Side-chain swaps in an antibody Fv against NADH dehydrogenase assembly factor 3

The target is NADH dehydrogenase [ubiquinone] 1 alpha subcomplex assembly factor 3, from Pseudomonadota.

Target sequence: MELTQEINSDRPMIQSYDASGVTVSGRLFAESFILMPHDTYPQIWAIEKFQDISTDVLDALFCTPWEALLLGTGSEHHLPGPDLLKLMARRNRTIDFMPSRSACATFNLLSMDRREVATAVILPLGH

Starting Fv, with heavy (H:) and light (L:) chains each numbered sequentially: VH: QVQLVQSGSELKKPGASVRISCKASGYDSIPSPVNWVRQAPGQGLEWMGWINPYNGEPTYAQAFTGRFVFSLDTSVNTAYLQINSLEAGDTAVYYCARINIGGPRSSMYWGQGTLVTVSS VL: QSALTQPPSASGSPGQSVTISCTGTSSDVGNFKYVSWYQQHPGSAPKLIIYEASKRASGVPDRFSGSKSGNTASLTVSGLQAEDEADYYCSSRLNVDTRVFGGGTKLTVL

In silico complex, binder last:
């Protein structure tokens, strides 16, 4: 499901997402990215597949400012393994894992609800 | 370009305290883990712990609970290591290191080190 | 017990290959999946050369390579040059809260 609305300049918005990539602030992104709660422009994330997600990757994300972080696992749904679960429990912060399309849709909904939401999206989205 | 600049060397007597600063300079808009590492003269590297710059929560290695205190001043982009009740065995070079592998703007920087000498 | 064990020294002639080992126990966060290697010249801060067991850091020559098998990680320096003379440290997570450095290996170029 794609959601498009007028941009409020104090809130980031994902304008569209399909097999070619994700459009934010009028620009198409075909590489993995991170979008923070008040950034209008995503930052490139050097992660190409879910198997690249290490405890160091998560700890880097735990150092960034968000109340909720949606991790898009790519075209397929992936669940965090035992080492990532143990880390999240110890840090008392939870990252929500979902397919990247779902992360894009959920980010827009939570951002409209004025939540401090971030999303880290692995690309490509697939079909 | 980001650099980590640490405060200058210190000469202290046993029982005193010292506070080492670690300031990020240049372009640095992204929080990253701040690690502290000790190296006594002629010896290897010893991980002391880290501090989360987002929420200020420190984690200490077991040997460094008690007299060692990590803190932050985010308004000046500076991390601090305070060592209380200094002992002769605290003589070492102390490094800060920001390690942001796999986060936004993956990076790794080390400070130049701060020599603390504890002598009667 | 959880310490990473490295040989205290290693040596080789220019152009040869030298391998430095790092042996530890299993950890809560996996079997050396996250091993890093650091190079330190005298009077200088350490520099990351290998992360995640085998990935070279930016700007590191490809004559540096890393690998792991079981509880042993290895750093190989091929085509040894005088500038490679330094101390080398491995580092890994022991658990979600703790990192450790190995004791270090002094590499001498003969």
């Amino acid at each position: 499901m794609e959601l498009t609305q007028e941009i409020n300049s104090d809130r980031p918005m994902i304008q569209s997402y399909d097999a070619s990539g994700v459009t934010v602030s009028g620009r198409l992104f075909a590489e993995s990215f991170i979008l923070m709660p008040h950034d209008t422009y995503p930052q490139i994330w050097a992660i190409e597949k879910f198997q690249d997600i290490s405890t160091d990757v998560l700890d880097a994300l735990f150092c960034t400012p968000w109340e909720a972080l949606l991790l898009g696992t790519g075209s397929e749904h992936h669940l965090p393994g035992p080492d990532l679960l143990k880390l999240m429990a110890r840090r008392n912060r939870t990252i929500d894992f979902m397919p990247s399309r779902s992360a894009c849709a959920t980010f827009n909904l939570l951002s409209m609800d004025r939540r401090e939401v971030a999303t880290a999206v692995i690309l490509p989205l697939g079909h | 370009q980001v650099q980590l600049v640490q405060s200058g060397s210190e000469l202290k007597k046993p029982g005193a305290s010292v506070r080492i600063s670690c300031k990020a300079s240049g372009y640095d808009s992204i929080p990253s883990p701040v690690n502290w590492v000790r190296q006594a003269p002629g010896q290897g590297l010893e991980w002391m712990g880290w501090i989360n710059p987002y929420n200020g929560e420190p984690t200490y290695a077991q040997a460094f609970t008690g007299r060692f205190v990590f803190s932050l001043d985010t308004s000046v982009n500076t991390a601090y290591l305070q060592i209380n009740s200094l002992e002769a065995g605290d003589t070492a070079v102390y490094y800060c290191a920001r390690i942001n592998i796999g986060g936004p703007r993956s990076s790794m920087y080390w400070g130049q080190g701060t020599l603390v000498t504890v002598s009667s | 017990q959880s310490a990473l064990t490295q040989p205290p020294s290693a040596s080789g002639s220019p152009g040869q290959s030298v391998t430095i080992s790092c042996t530890g126990t299993s950890s809560d966060v996996g079997n050396f999946k996250y091993v890093s290697w650091y190079q330190q010249h005298p009077g200088s801060a350490p520099k990351l050369i290998i992360y995640e067991a085998s990935k070279r850091a930016s700007g590191v020559p490809d004559r540096f390579s890393g690998s792991k098998s079981g509880n042993t990680a290895s750093l190989t320096v091929s085509g040894l040059q005088a500038e490679d003379e330094a101390d080398y440290y491995c580092s890994s997570r022991l658990n979600v809260d703790t990192r450790v450095f190995g004791g270090g290996t002094k590499l001498t170029v003969l």

All structures and binding outcomes described here are computational predictions, not measured results.

1. The swap H:P31M, in CDR-H1, is favored by the calculation over the starting sequence. The proline only grazes target C63 and T64, and the methionine is similarly marginal against A60 and C63. Nearby, H:I30 settles onto target A60, while H:Y54 leaves target P65. The new side chain's own contacts explain little, so the benefit may come from freeing the loop of proline's backbone constraint. This design becomes the parent sequence, on which further swaps are made.

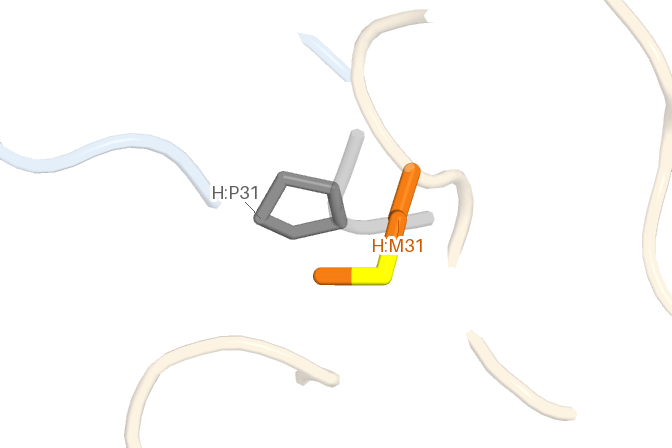
H:P31M with the old binder laid onto the new pose, the old side chain gray and the new one orange; target residues, blue in close-ups, are too distant to be drawn here. Throughout, dashed lines are the polar contacts of just the one model drawn; the description keeps to bonds found in a majority of the models.

2. With H:I30V, also in CDR-H1, the calculation shows no real preference. Isoleucine rests against target I34, A60 and L61 and has a backbone hydrogen bond with Q43. Valine, one carbon smaller, keeps only I34 and A60, but new hydrogen bonds from H:Y27, H:S29 and H:M31 may offset the loss. The parent sequence keeps isoleucine.

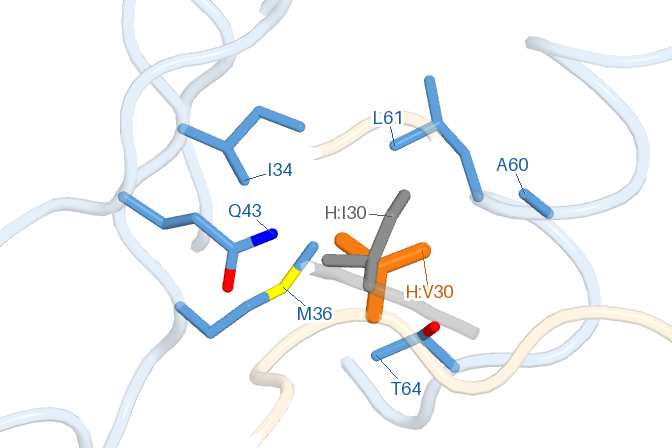
H:I30V among target I34, M36, Q43, A60, L61 and T64.

3. H:Y54D, in CDR-H2, is disfavored by the calculation. Tyrosine lies against target C63 and T64, whereas aspartate meets C63 and P65. Elsewhere H:I30 loses target A60, H:W50 loses target D59, and the salt bridge from L:K33 to target D83 breaks. A short, charged side chain is probably a poor substitute for a ring on this uncharged stretch. The swap is dropped.

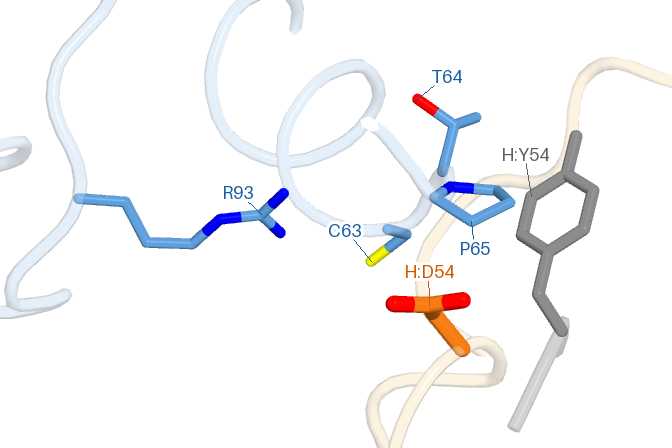
H:Y54D beside target C63, T64, P65 and R93.

4. The CDR-H3 swaps H:P104R and H:S106L are together favored by the calculation. Where proline only brushes target A46, arginine forms a salt bridge with target E31. Leucine comes just within reach of A46, replacing a serine with no lasting contact. CDR-H1 also gains, as H:Y27 and H:S29 hydrogen-bond to target D39 and H:I30 reaches target M36. Neither swap can be credited separately, and both enter the parent sequence.

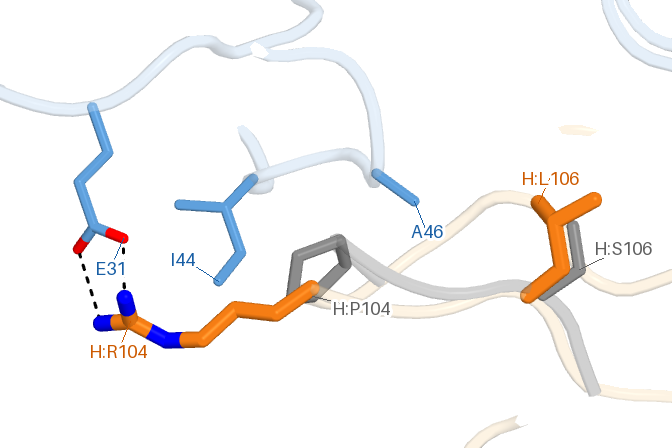
H:P104R and H:S106L with target E31, I44 and A46, the old binder laid onto the new pose.

5. Combining H:S29Q and H:S32M in CDR-H1 gives a design that the calculation strongly disfavors. H:S29 hydrogen-bonds to target D39 and Q43, but the longer glutamine finds no stable partner. H:M32 touches target A60 just as the serine does. The rest of the loop loosens, losing contacts with target D39, M36 and C63. This suggests a close fit with little room for longer side chains, although the two effects cannot be separated. Neither swap is kept.

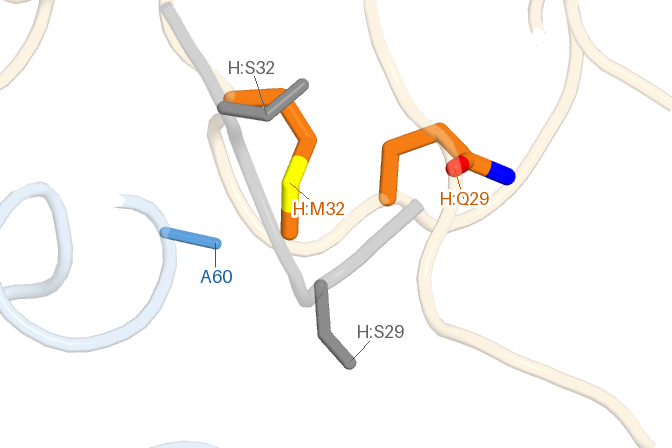
H:S29Q and H:S32M with target A60, the old binder laid onto the new pose.

6. L:R93Y and L:V96D, both in CDR-L3, leave the calculated outcome about the same. L:R93 forms salt bridges with target D56 and D59 and a hydrogen bond with T55, but it also sits near the positive target R91. Tyrosine leans on T55 and hydrogen-bonds to D56. L:V96 lies against target K86, L87 and R90, while aspartate merely skims R90. Relief of the charge repulsion may balance the lost contacts. The parent sequence is unchanged.

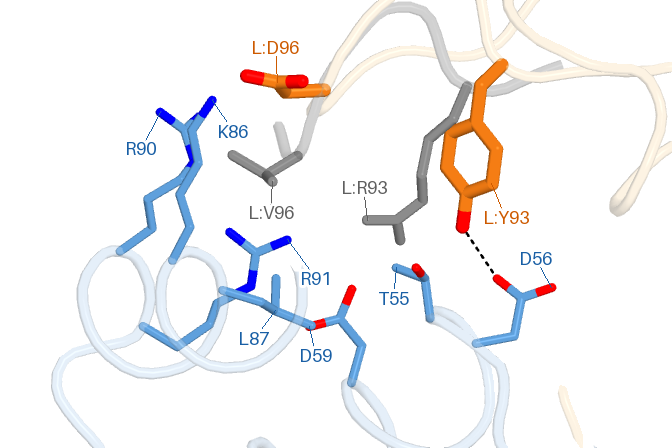
L:R93Y and L:V96D with target T55, D56, D59, K86, L87, R90 and R91.

7. H:Y27I, in CDR-H1, is neither favored nor disfavored by the calculation. The tyrosine hydrogen-bonds to target D39, and isoleucine, whose side chain has no polar group, makes no persistent contact. Elsewhere L:E52 comes against target S54. The tyrosine's hydrogen bond appears dispensable, as such bonds often are when water can replace them. Tyrosine stays in the parent sequence.

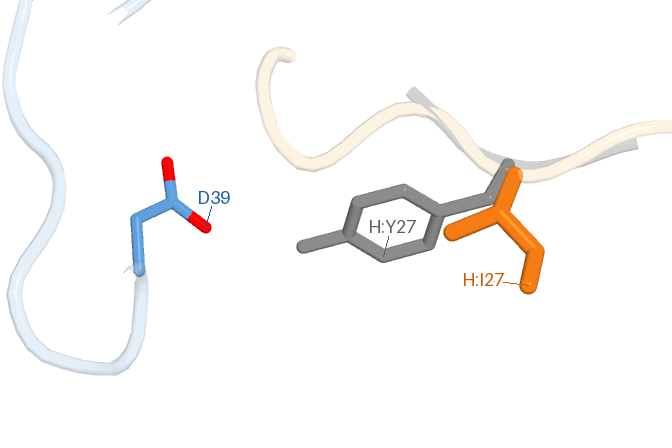
H:Y27I near target D39.

8. The CDR-H2 swap H:N52I comes out level with the parent sequence in the calculation. Asparagine touches target C63, whereas isoleucine contacts target R91. H:Y54 gains a main-chain hydrogen bond with C63 and H:E57 a salt bridge with target R90, but H:M31 and L:V96 lose backbone hydrogen bonds. The design seems to trade contacts of similar worth, and it is not carried forward.

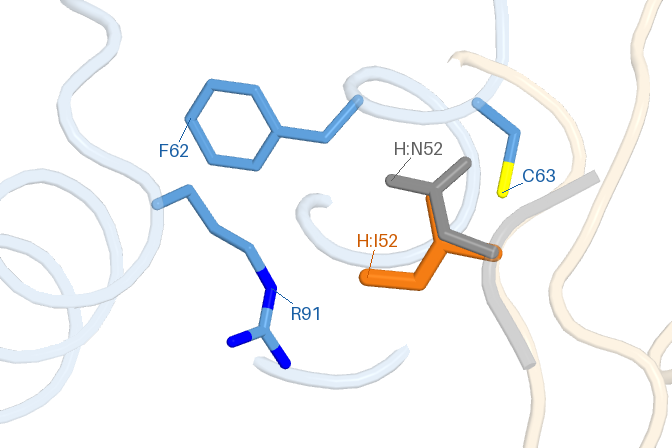
H:N52I with target F62, C63 and R91.

9. H:S29N in CDR-H1, paired with L:D97F in CDR-L3, is heavily disfavored by the calculation. Asparagine still touches target D39 but lacks the serine's hydrogen bonds to D39 and Q43. Phenylalanine spreads over target K86, L87 and R90, giving up the aspartate's salt bridges to R90 and R91. Both swaps replace specific polar interactions with simple packing, and either could be responsible. The parent sequence stands.

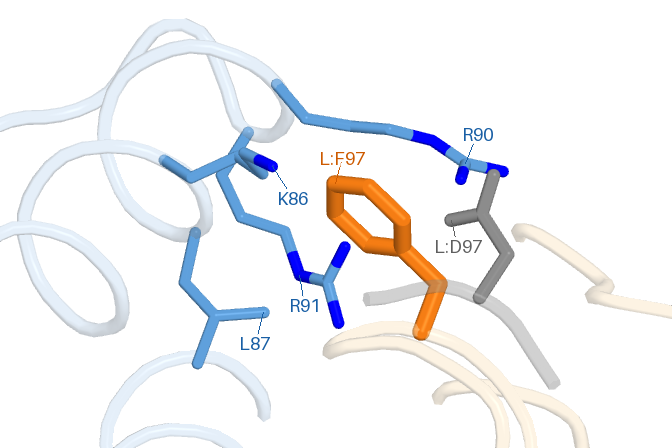
L:D97F against target K86, L87, R90 and R91.

10. Reversing a charge in CDR-H3 with H:R104E makes little difference to the calculation. The salt bridge with target E31 gives way to a close approach of like charges, while H:M31 picks up target P65 and L:E52 picks up target S54. Charge alone would predict a penalty, so the bridge probably contributes little and is unlikely to explain design 4. Arginine is retained.

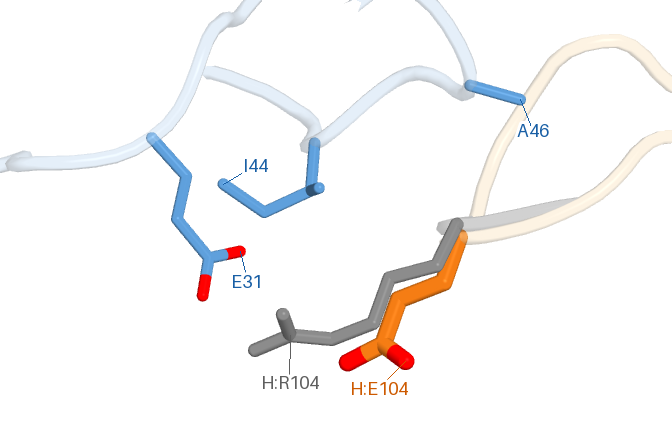
H:R104E with target E31, I44 and A46.

11. For H:S32F in CDR-H1, the calculation disfavors the new design. Serine and phenylalanine both contact target A60, so the large ring finds no additional partner. H:Y27 loses its hydrogen bond to target D39, and L:D28 gains a backbone hydrogen bond to target K86. Since design 7 tolerates that same loss, crowding by the ring is a likelier cause, though the contacts do not establish it. Serine stays.

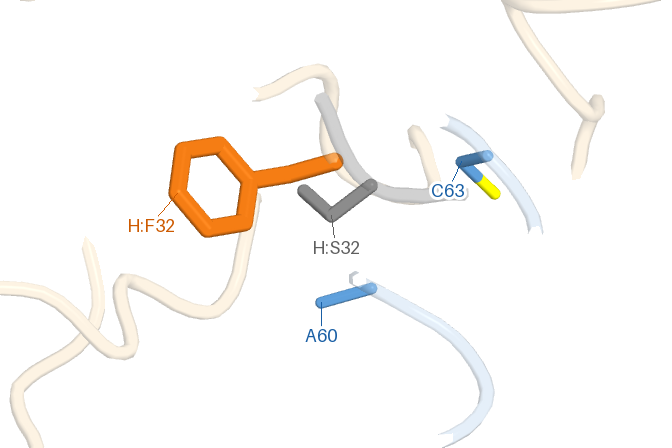
H:S32F beside target A60 and C63.

12. A design carrying H:Y27D in CDR-H1 and L:V96I in CDR-L3 is calculated to be about even with the parent sequence. The aspartate has no regular target contact, so the hydrogen bond to target D39 again goes without evident cost. Isoleucine, branched and nonpolar like valine, preserves the packing against target K86, L87 and R90 and the backbone hydrogen bond to R91. Neither swap is adopted.

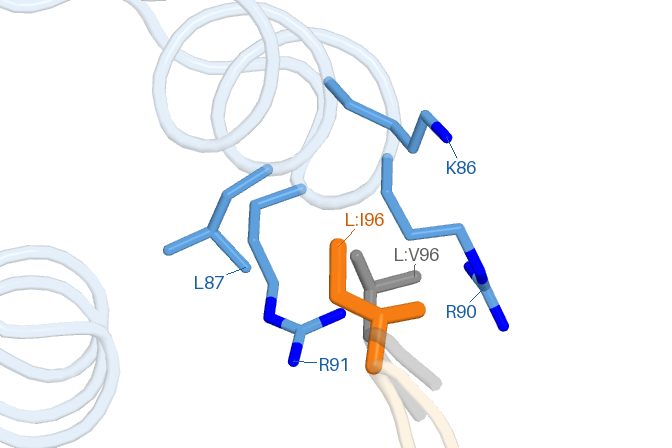
L:V96I against target K86, L87, R90 and R91.

13. Restoring the starting prolines in CDR-H1 and CDR-H3, through H:M31P and H:R104P, is disfavored by the calculation. H:P31 touches target C63 and T64 but lacks the methionine's backbone hydrogen bond to T64. H:P104 exchanges the salt bridge with target E31 for a faint contact with A46. CDR-H1 also loses its links to target D39 and M36. The result agrees with designs 1 and 4 and may reflect proline's restricted backbone at either site. The parent sequence keeps methionine and arginine.

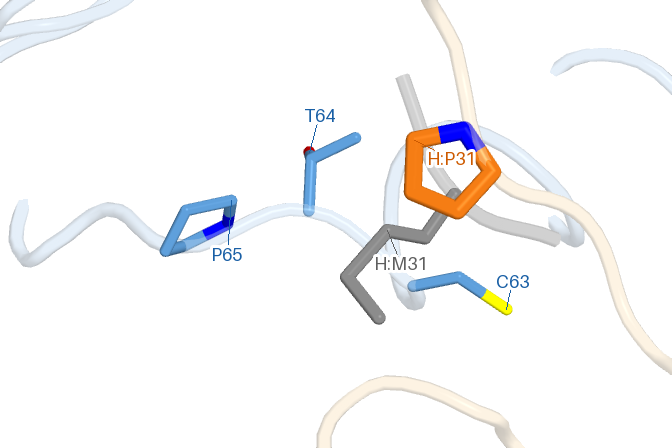
H:M31P with target C63, T64 and P65.

14. H:I101W, in CDR-H3, yields a design that the calculation disfavors. Isoleucine sits on target V57 and A60 while its main chain hydrogen-bonds to that of target A46. Tryptophan keeps the packing and extends to target D56, but the main-chain bond disappears, as do heavy-chain contacts made by H:I30, H:S32 and H:Y54. The bulky ring probably pushes the loop out of position. The swap is discarded.

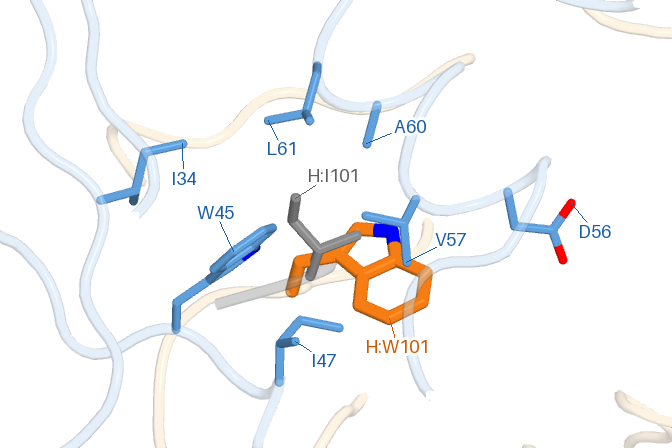
H:I101W among target I34, W45, I47, D56, V57, A60 and L61.

15. Together, H:G103T in CDR-H3 and L:R93Y in CDR-L3 are sharply disfavored by the calculation. Glycine pairs its backbone with those of target I44 and A46, and threonine holds only A46. The tyrosine hydrogen-bonds to target D56 but lacks the arginine's salt bridges and its contact with target T55. Because L:R93Y is tolerated in design 6, suspicion falls on the loss of glycine's small size and backbone freedom, although neither swap is tested alone. The parent sequence remains as it is.

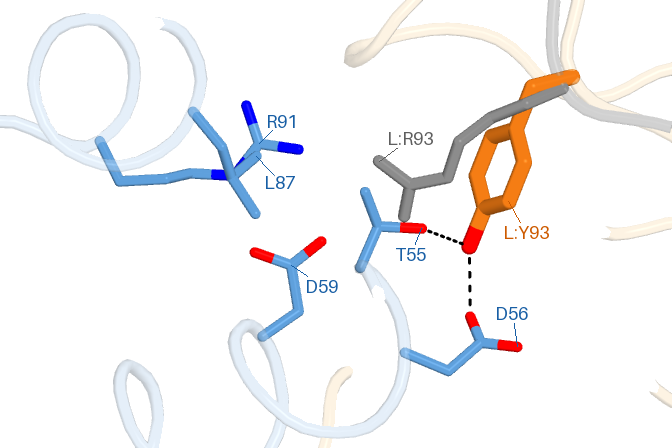
L:R93Y with target T55, D56, D59, L87 and R91.

16. H:G102L, in CDR-H3, is favored by the calculation. Glycine makes only glancing contact with target I44 and W45, whereas leucine lies against target Q43. Further packing appears between H:M31 and target P65, H:L106 and target A46, and L:E52 and target S54. Leucine seems to fill available space without disturbing the backbone pairing on either side. It joins the parent sequence.

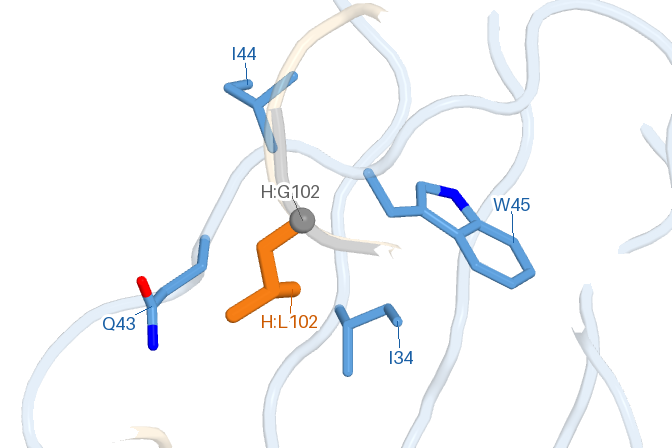
H:G102L with target I34, Q43, I44 and W45.

17. The CDR-H3 pair H:I101Q and H:L102G is disfavored by the calculation. Glutamine keeps the main-chain bond to target A46, and it touches and hydrogen-bonds to target W45 and V57, but it gives up the isoleucine's contact with A60. Glycine only brushes target Q43 and I44. Undoing design 16 could account for the outcome, so the glutamine's own effect is uncertain; its new hydrogen bonds evidently do not make up the difference. Neither swap is kept.

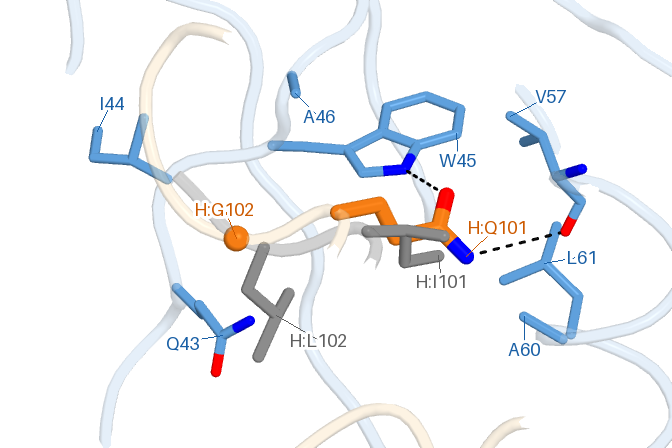
H:I101Q and H:L102G with target Q43, I44, W45, A46, V57, A60 and L61.

The best design overall is design 16, which carries H:P31M, H:G102L, H:P104R and H:S106L. The calculation strongly favors it over the starting sequence, and its interface is predicted with confidence.

Final sequence: VH: QVQLVQSGSELKKPGASVRISCKASGYDSIMSPVNWVRQAPGQGLEWMGWINPYNGEPTYAQAFTGRFVFSLDTSVNTAYLQINSLEAGDTAVYYCARINILGRRLSMYWGQGTLVTVSS VL: QSALTQPPSASGSPGQSVTISCTGTSSDVGNFKYVSWYQQHPGSAPKLIIYEASKRASGVPDRFSGSKSGNTASLTVSGLQAEDEADYYCSSRLNVDTRVFGGGTKLTVL

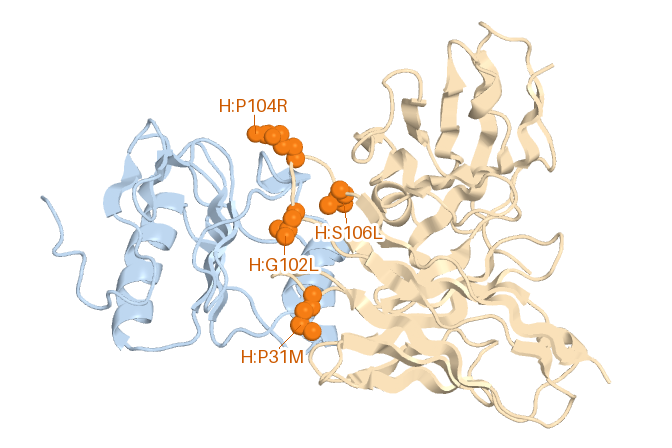
The whole final complex, with the target pale blue, the binder pale orange and the side chains that differ from the start as orange spheres.

Against this target, the predictions favor a CDR-H3 that pairs its backbone with target I44 and A46. That arrangement goes with glycine at H:103, a medium-sized nonpolar isoleucine at H:101 over target V57 and A60, and leucine at H:102 against target Q43. Either arginine or glutamate serves at H:104. Leucine at H:106 rests on target A46, though its separate contribution is untested.

In CDR-H1, the predictions favor methionine over proline at H:31 and accept isoleucine or valine at H:30 against target I34 and A60. The preferred designs keep small serines at H:32 and H:29, the latter hydrogen-bonding to target D39 and Q43, although H:29 is only ever changed alongside another position. In CDR-H2, tyrosine is preferred to aspartate at H:54, over target C63 to P65. H:27 and H:52 tolerate the swaps tried.

The modelled light chain supplies complementary charge. L:D97 meets target R90 and R91, L:R93 and L:R99 meet target D56, and L:K33 and L:K55 meet target D83 and D52 respectively. Valine or isoleucine at L:96 covers target K86, L87 and R90. Not all of these contacts appear essential, since L:R93 and L:V96 can be replaced together with little predicted change.

The predictions argue against large aromatic side chains at H:32 and H:101 and against restoring the prolines at H:31 and H:104 together. The largest predicted losses come from paired swaps that remove H:S29, H:G103 or L:D97, so the predictions favor leaving those residues in place.